User: An arginine on a target strand lies against both chains of this antibody Fv. The target is an AbrB/MazE/SpoVT family DNA-binding domain-containing protein from Thermogladius.

Target sequence: MSQEKKETGEAKESKIEISKLLAIVPPASELKKKETSLKEKRIRVQHDPGVDPSKLKIPSELAKILGVKDGDTVELVVAGKRKFTYTAQVFESNDLNIVLAHPDELVRNGVANNSIATVRKAHA

Starting design: VH: EVQLLESGGGLVQPGGSLRLSCAASGLTLSSYEMTWVRQAPGKGLEWVSGIEGGSGDEYYADSVKGRFTISRDNSKNTLYLQMNSLRAEDTAVYYCAKENDNYFYIDYWGQGTLVTVSS VL: DIQMTQSPSSLSASVGDRVTITCRSSQGIIKDLAWYQQKPEKAPQSLIYAASNLESGVPSRFSGSGSGTDFTLTISNLQPEDFATYYCQQTFSTRPTFGGGTKVEIK

Structure prediction before any mutation:
């Protein structure tokens, strides 16, 4: 059974709001780590042999929502299985639910054409 | 004709368990994202859990995480929701639902099955 | 999670009226928004997908608009059968949350 990560130490967020009230600004290095929001969108990944194997083609409007610029590092996450890391290649598309990737690595890892996945900006 | 038929609802005491089933016909369950959506009496819709088609990845609302488990049996074309450690606030009609491939909205709903958690 | 805020929670209107229901998301969701209609003691039914596309069989008096964070469902020429509760849902993420609903009552 694949579950979203259940932390072994339970979080009691329903009773504790103090951390939000007392969120003293951490050192700048820690703040920069937190600036990379965990914004992500579910999409279908389509195989396209014309895409460079190191790149993921992402619709321009989707890239804006995710905070992704052309050339940024992005992750394609097939939840419960694997993360695949790509360089973003932004393109114009009317279908914001589709990203394009070269098939070789995906096929080797059991990610079929039109598989549902999540795309997000990579953590720094 | 696509049909989603929920069953397994009933009256259960707090702390108890119940398994809901959703038998699908007219579609191959494992080809689609399937979800459970609940509605407490007189209240709005609440997304509870989802399972992705080919990958089988599972997603849960925070209110049920660690207590509920979504699963499917492809040989029976049946979706399940195992509900453990039930609480009074879990009282609701539970709908089985299918998401559309292209736009991820729910295009088919079951009729719902009532779960009542009460002493 | 993406919070969806629906307004108003209820309204009353007369047959023939134009009514407007709003839905706001806590972050940008492009046009990944659906609307559902639920009549009393029935399962919900899809009404609009991708913010503005009518589901098959939905009367043309229903329309949806918006993008980003602000979305609107409009019913022109309200009919007695439009008495129902309407819900928005974001379809952007793998945790597709609903708005709180808007009950439309016919005077």

What surrounds that arginine?

Advisor: Every structure and outcome here comes from computation, not measurement. Numbering runs sequentially along the target, heavy chain (HC) and light chain (LC). Target Arg42 forms a salt bridge with HC Glu99, packs against HC Phe104 and LC Thr94, and hydrogen-bonds with the backbones of LC Phe92 and Ser93. Its neighbors Lys41 and Arg44 pair with LC Asp32 and HC Asp101, respectively. Each design is compared with the parent, the best so far.

User: Summarise what LC G28A does to binding.

Advisor: Predicted binding is essentially unaltered, so the parent stays. The pose shifts, but alanine, like glycine, only grazes target Ile65. The added methyl seems too peripheral to matter.

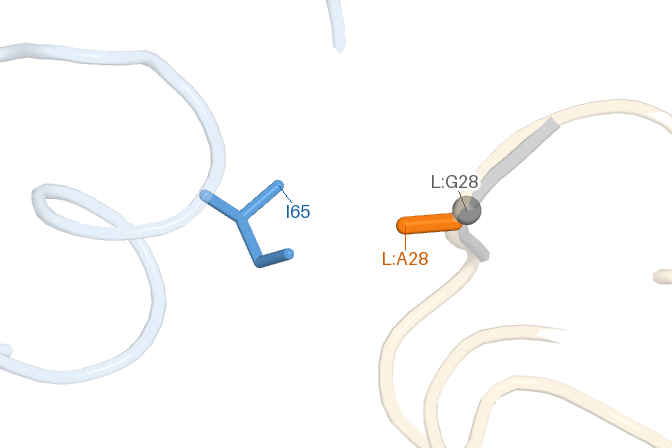
LC G28A beside target Ile65, with the old side chain gray, the new one orange and target residues blue. Throughout, dashed lines are the polar contacts of just the one model drawn; a bond that most other predictions lack is treated as absent in the text.

User: Is LC I30T an improvement?

Advisor: No, it is a predicted step backward. Ile30, in CDR-L1, rests against target Leu62, Ile65 and Leu96. Smaller, polar threonine probably suits this hydrophobic patch less well, though no reliable pose emerges to show it.

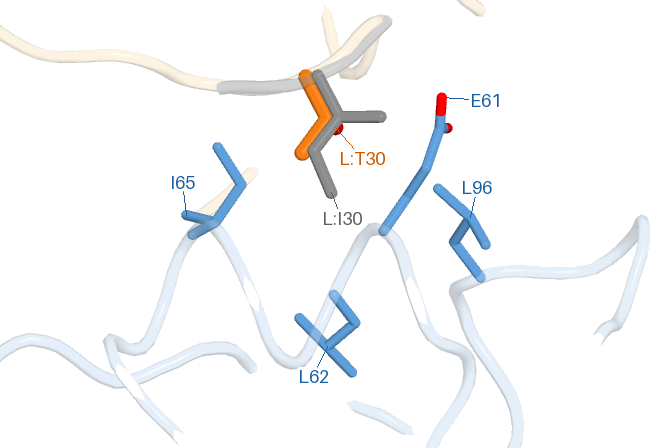
LC I30T overlaid on the parent's pose, near target Leu62, Ile65 and Leu96.

User: Does binding improve with HC D57P/Y59W plus LC I30T?

Advisor: No, predicted binding declines. Asp57 and Tyr59, in CDR-H2, both lie against target Ala79 in the parent, and the variant's placement is uncertain. I30T is unfavorable alone, so this says little about the proline or tryptophan.

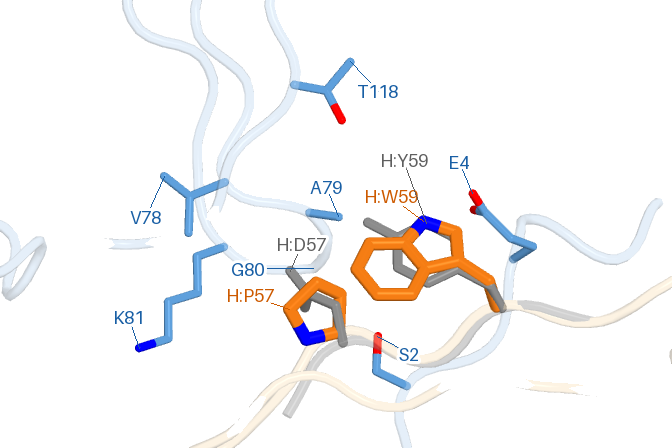
HC D57P/Y59W overlaid on the parent's pose, near target Val78, Ala79 and Gly80.

User: Does LC D32Y make a weaker binder?

Advisor: Yes, much weaker in the prediction. Neutral, bulky tyrosine cannot reproduce Asp32's salt bridge to target Lys41. That is the likely cause, although the model finds no dependable pose.

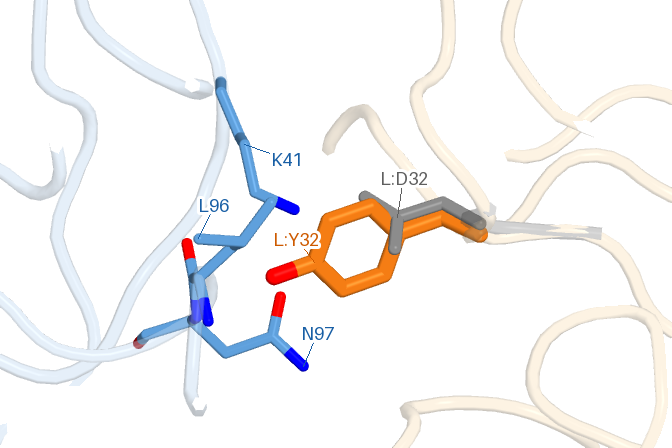
LC D32Y overlaid on the parent's pose, near target Lys41, Leu96 and Asn97.

User: What is the consequence of HC E52N?

Advisor: Computed binding is about the same, and the parent stays. Despite a shifted pose, asparagine packs against target Ile116 as glutamate does, suggesting this contact needs no charge.

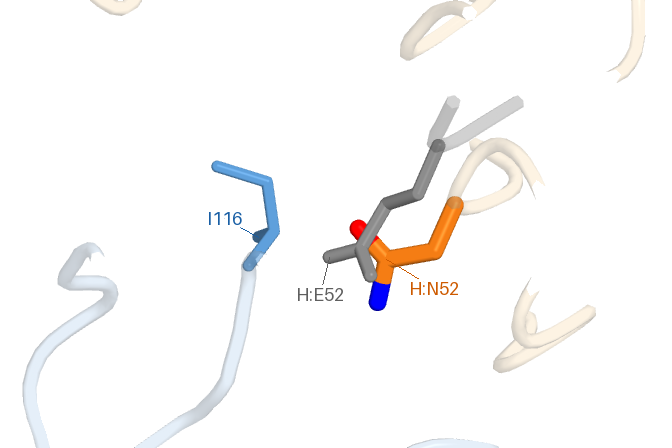
HC E52N beside target Ile116.

User: Is HC F104P with LC I30V/D32Y an improvement?

Advisor: No, it is a large predicted setback, with no trustworthy pose. It removes the Phe104 ring from target Arg42, Ile43 and Asn97, trims Ile30 and gives up the charge facing Lys41. D32Y alone is already very costly, so the other substitutions cannot be judged.

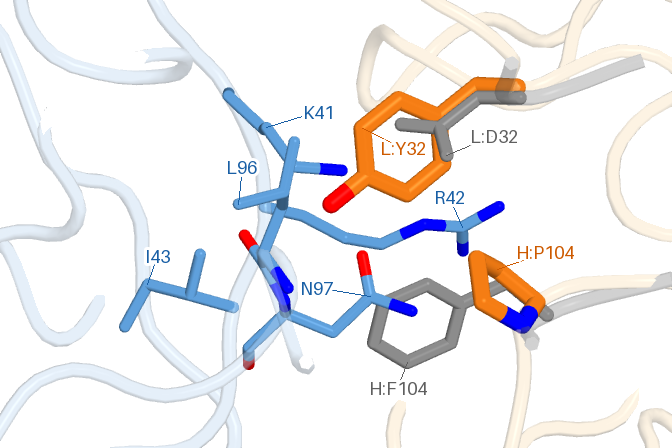
HC F104P and LC D32Y overlaid on the parent's pose, near target Lys41, Arg42, Ile43 and Asn97.

User: Has binding improved with HC Y103T?

Advisor: No, it is modelled as on a par, and the parent stays. The pose moves, but either side chain merely brushes target Asn97, so this CDR-H3 ring appears dispensable.

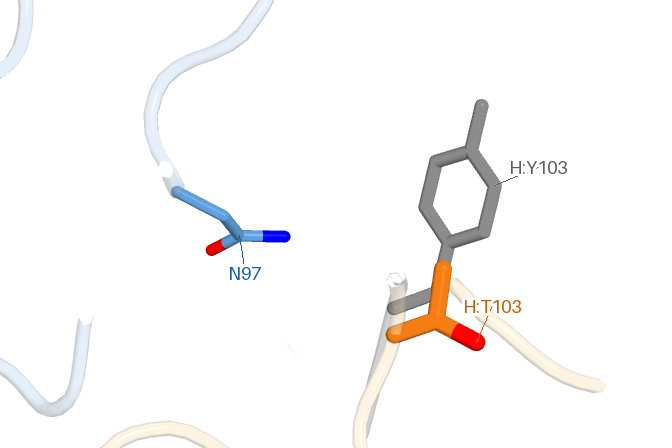
HC Y103T beside target Asn97.

User: Does LC F92W weaken binding?

Advisor: Yes, it is predicted to. Phe92, in CDR-L3, fits against target Glu40, Lys41 and Ile65, with a backbone-to-backbone hydrogen bond to Arg42. The larger indole may disturb that fit, but its position is unresolved.

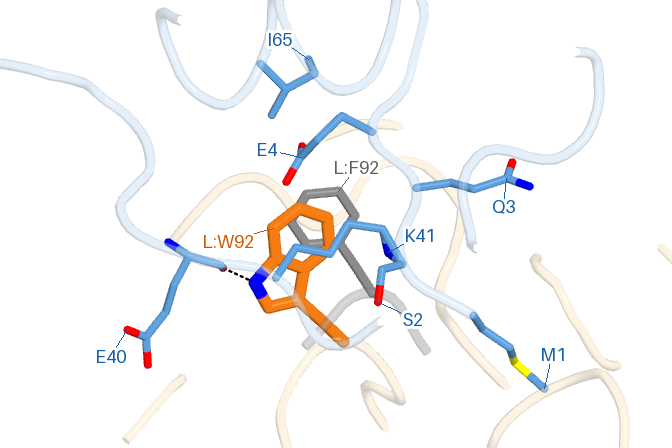
LC F92W near target Glu40, Lys41 and Ile65.

User: Summarise the effect of HC N102K.

Advisor: Predicted binding is greatly enhanced, and this becomes the parent. The backbone hydrogen bond to target Asn97 persists, the pose shifts, and HC Asp101 loses its salt bridge to Arg44. Those contacts do not explain the gain. Lysine's positive charge might suit nearby target Asp95, but that is conjecture.

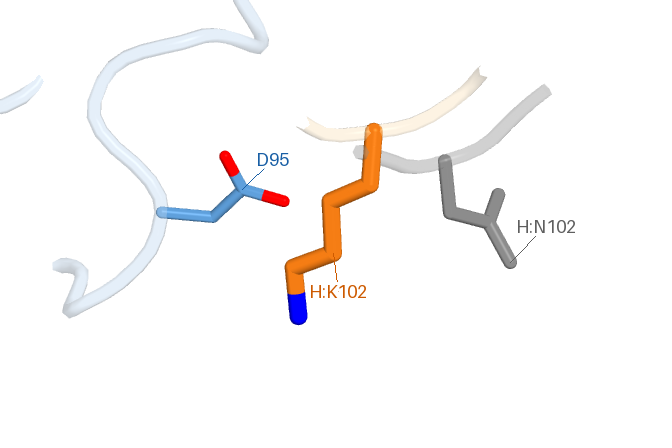
HC N102K near target Asp95.

User: Does HC F104Q with LC F92L/S93T improve on that parent?

Advisor: No, it is computed to be far worse and cannot be placed reliably. In the parent, Phe104 lies against target Arg42, Arg44, Asn97 and Ile116, while Phe92 and Ser93 hydrogen-bond to Arg42 through their backbones. Losing both rings plausibly hollows out the interface, though no single substitution can be blamed.

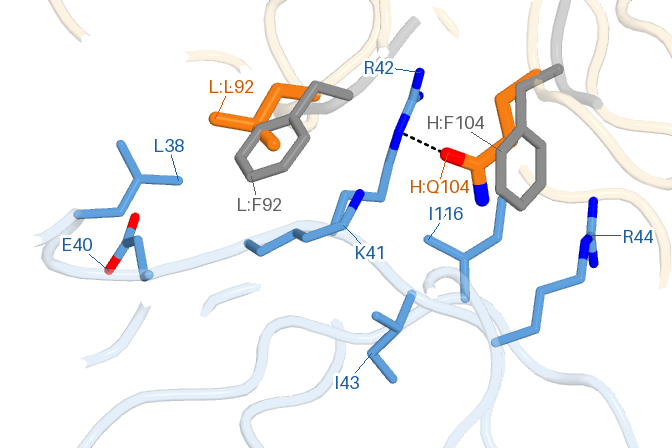
LC F92L and HC F104Q near target Lys41, Arg42, Arg44 and Ile116.

User: Is binding better with LC T94F?

Advisor: No, predicted binding falls sharply. Phenylalanine packs against target Arg42 as threonine does, but HC Glu52 loses a hydrogen bond to the Ile116 backbone and LC Ile30 loses contact with Lys41. In this parent, accommodating the ring seems to cost contacts elsewhere.

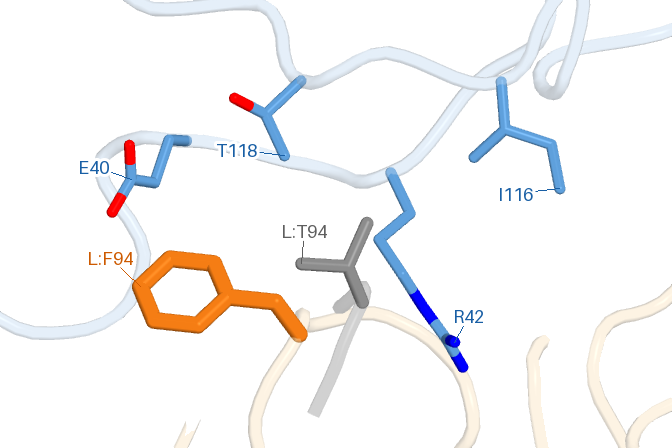
LC T94F near target Arg42, Ile116 and Thr118.

User: Does HC E33F make a weaker binder?

Advisor: No, a stronger one by prediction, and it becomes the parent. Glu33, in CDR-H1, has a salt bridge to target Arg44 and packs against Ile116; phenylalanine only skims these and Arg42. As the pose shifts, HC Glu52 and Asp101 both gain salt bridges to Arg44, while LC Ser93 loses its bond to Arg42. The benefit may come from this rearrangement more than from the ring's own contacts.

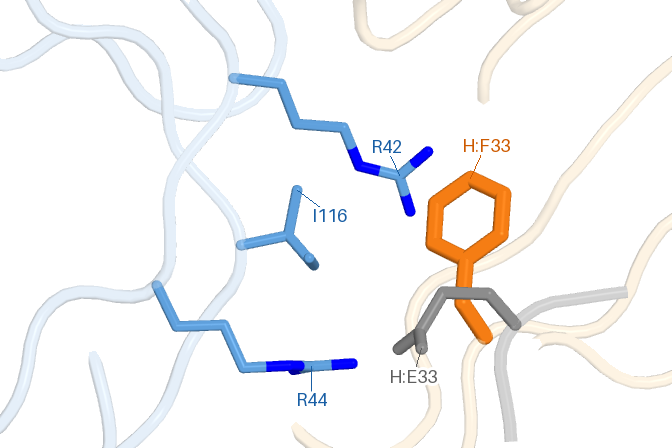
HC E33F near target Arg42, Arg44 and Ile116.

User: What follows from HC F104V?

Advisor: Modelled binding is greatly reduced. Valine still reaches target Arg42 and Asn97, but no longer Ile43, Arg44 or Ile116. The pose changes, breaking the Arg44 salt bridges and HC Lys102's bond to Asn97. New CDR-H2 contacts with target Val78, Ala79 and Ser115 do not compensate, suggesting the ring's reach steadies the interface.

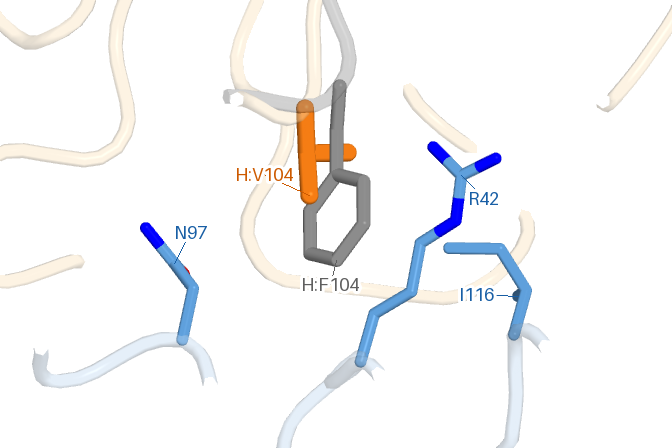
HC F104V near target Arg42, Asn97 and Ile116, with the parent laid onto the new pose.

User: Is HC E52D/D101N with LC T94F an improvement?

Advisor: Yes, a predicted improvement, and the new parent. The shorter Asp52 trades the salt bridge with target Arg44 for a hydrogen bond to the Ile116 backbone. Asn101 also gives up its salt bridge, but hydrogen-bonds to Arg44 and packs against it, keeping its backbone bond. Phe94 lies against Thr118 instead of Arg42. HC Phe33 settles onto Arg42, and HC Tyr59 gains a bond to the Ala79 backbone. Phe94's effect thus appears to depend on its surroundings, though no substitution can take sole credit.

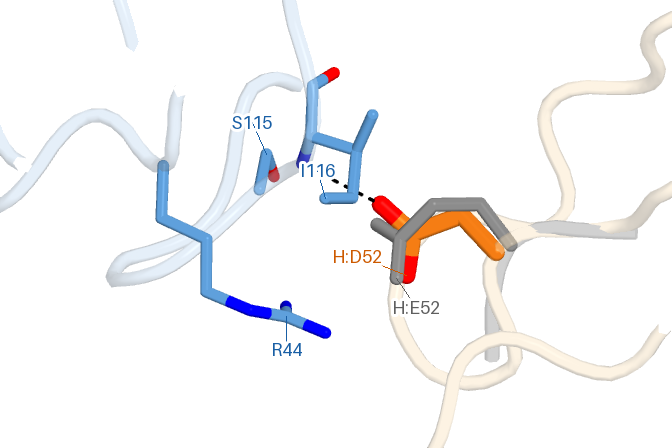
HC E52D near target Arg44, Ser115 and Ile116.

User: Does binding improve with HC Y59M/F104Y plus LC F92Y?

Advisor: No, predicted binding declines steeply. Methionine lacks Tyr59's hydroxyl, loses the bonds to the target's Ala79 and Ile116 backbones, and hardly reaches Ala79. Tyr104 no longer packs against Arg44 or Asn97. Tyr92 bonds to the Glu40 backbone but leaves Ile65. In the shifted pose, LC Ser93 regains its bond to Arg42 while HC Phe33 loses its packing there. The losses apparently dominate, but cannot be apportioned.

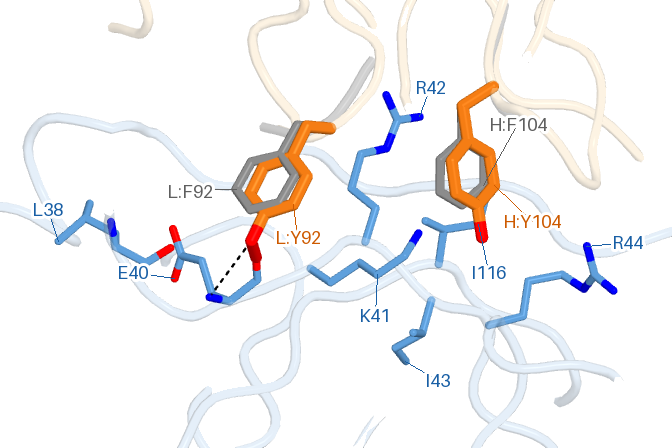
HC F104Y and LC F92Y near target Glu40, Lys41, Arg42 and Arg44, with the parent laid onto the new pose.

User: Which design is best overall?

Advisor: The one carrying HC E33F/E52D/D101N/N102K and LC T94F. It is predicted to bind far better than the start, with a confidently modelled interface.

Final design: VH: EVQLLESGGGLVQPGGSLRLSCAASGLTLSSYFMTWVRQAPGKGLEWVSGIDGGSGDEYYADSVKGRFTISRDNSKNTLYLQMNSLRAEDTAVYYCAKENNKYFYIDYWGQGTLVTVSS VL: DIQMTQSPSSLSASVGDRVTITCRSSQGIIKDLAWYQQKPEKAPQSLIYAASNLESGVPSRFSGSGSGTDFTLTISNLQPEDFATYYCQQTFSFRPTFGGGTKVEIK

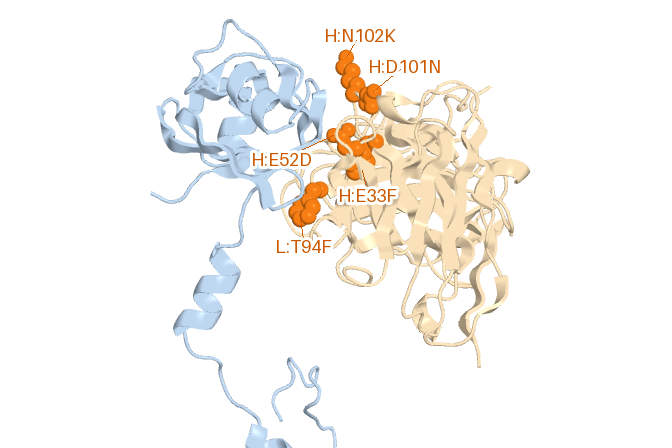
The final complex, with the target pale blue, the binder pale orange and side chains changed from the start as orange spheres.

User: What does this target want from a binder?

Advisor: The predictions favor acidic and aromatic partners for its basic strand: LC Asp32 for Lys41, HC Glu99 and Phe33 for Arg42, and phenylalanines at HC 104 and LC 92. Arg44 can take a neutral hydrogen-bonding partner such as HC Asn101.

Around that core, they favor hydrophobic LC Ile30 against target Ile65 and Leu96, and lysine at HC 102. In the best model, HC Asp52 and Tyr59 hydrogen-bond to the target's backbone, and HC Asp57 pairs with Arg82. LC 28 and HC 103 tolerate the changes tried.

They disfavor shrinking HC Phe104, enlarging LC Phe92, making LC Ile30 polar or replacing LC Asp32 with tyrosine. A ring at LC 94 is favored only in combination with HC changes, where it rests on target Thr118.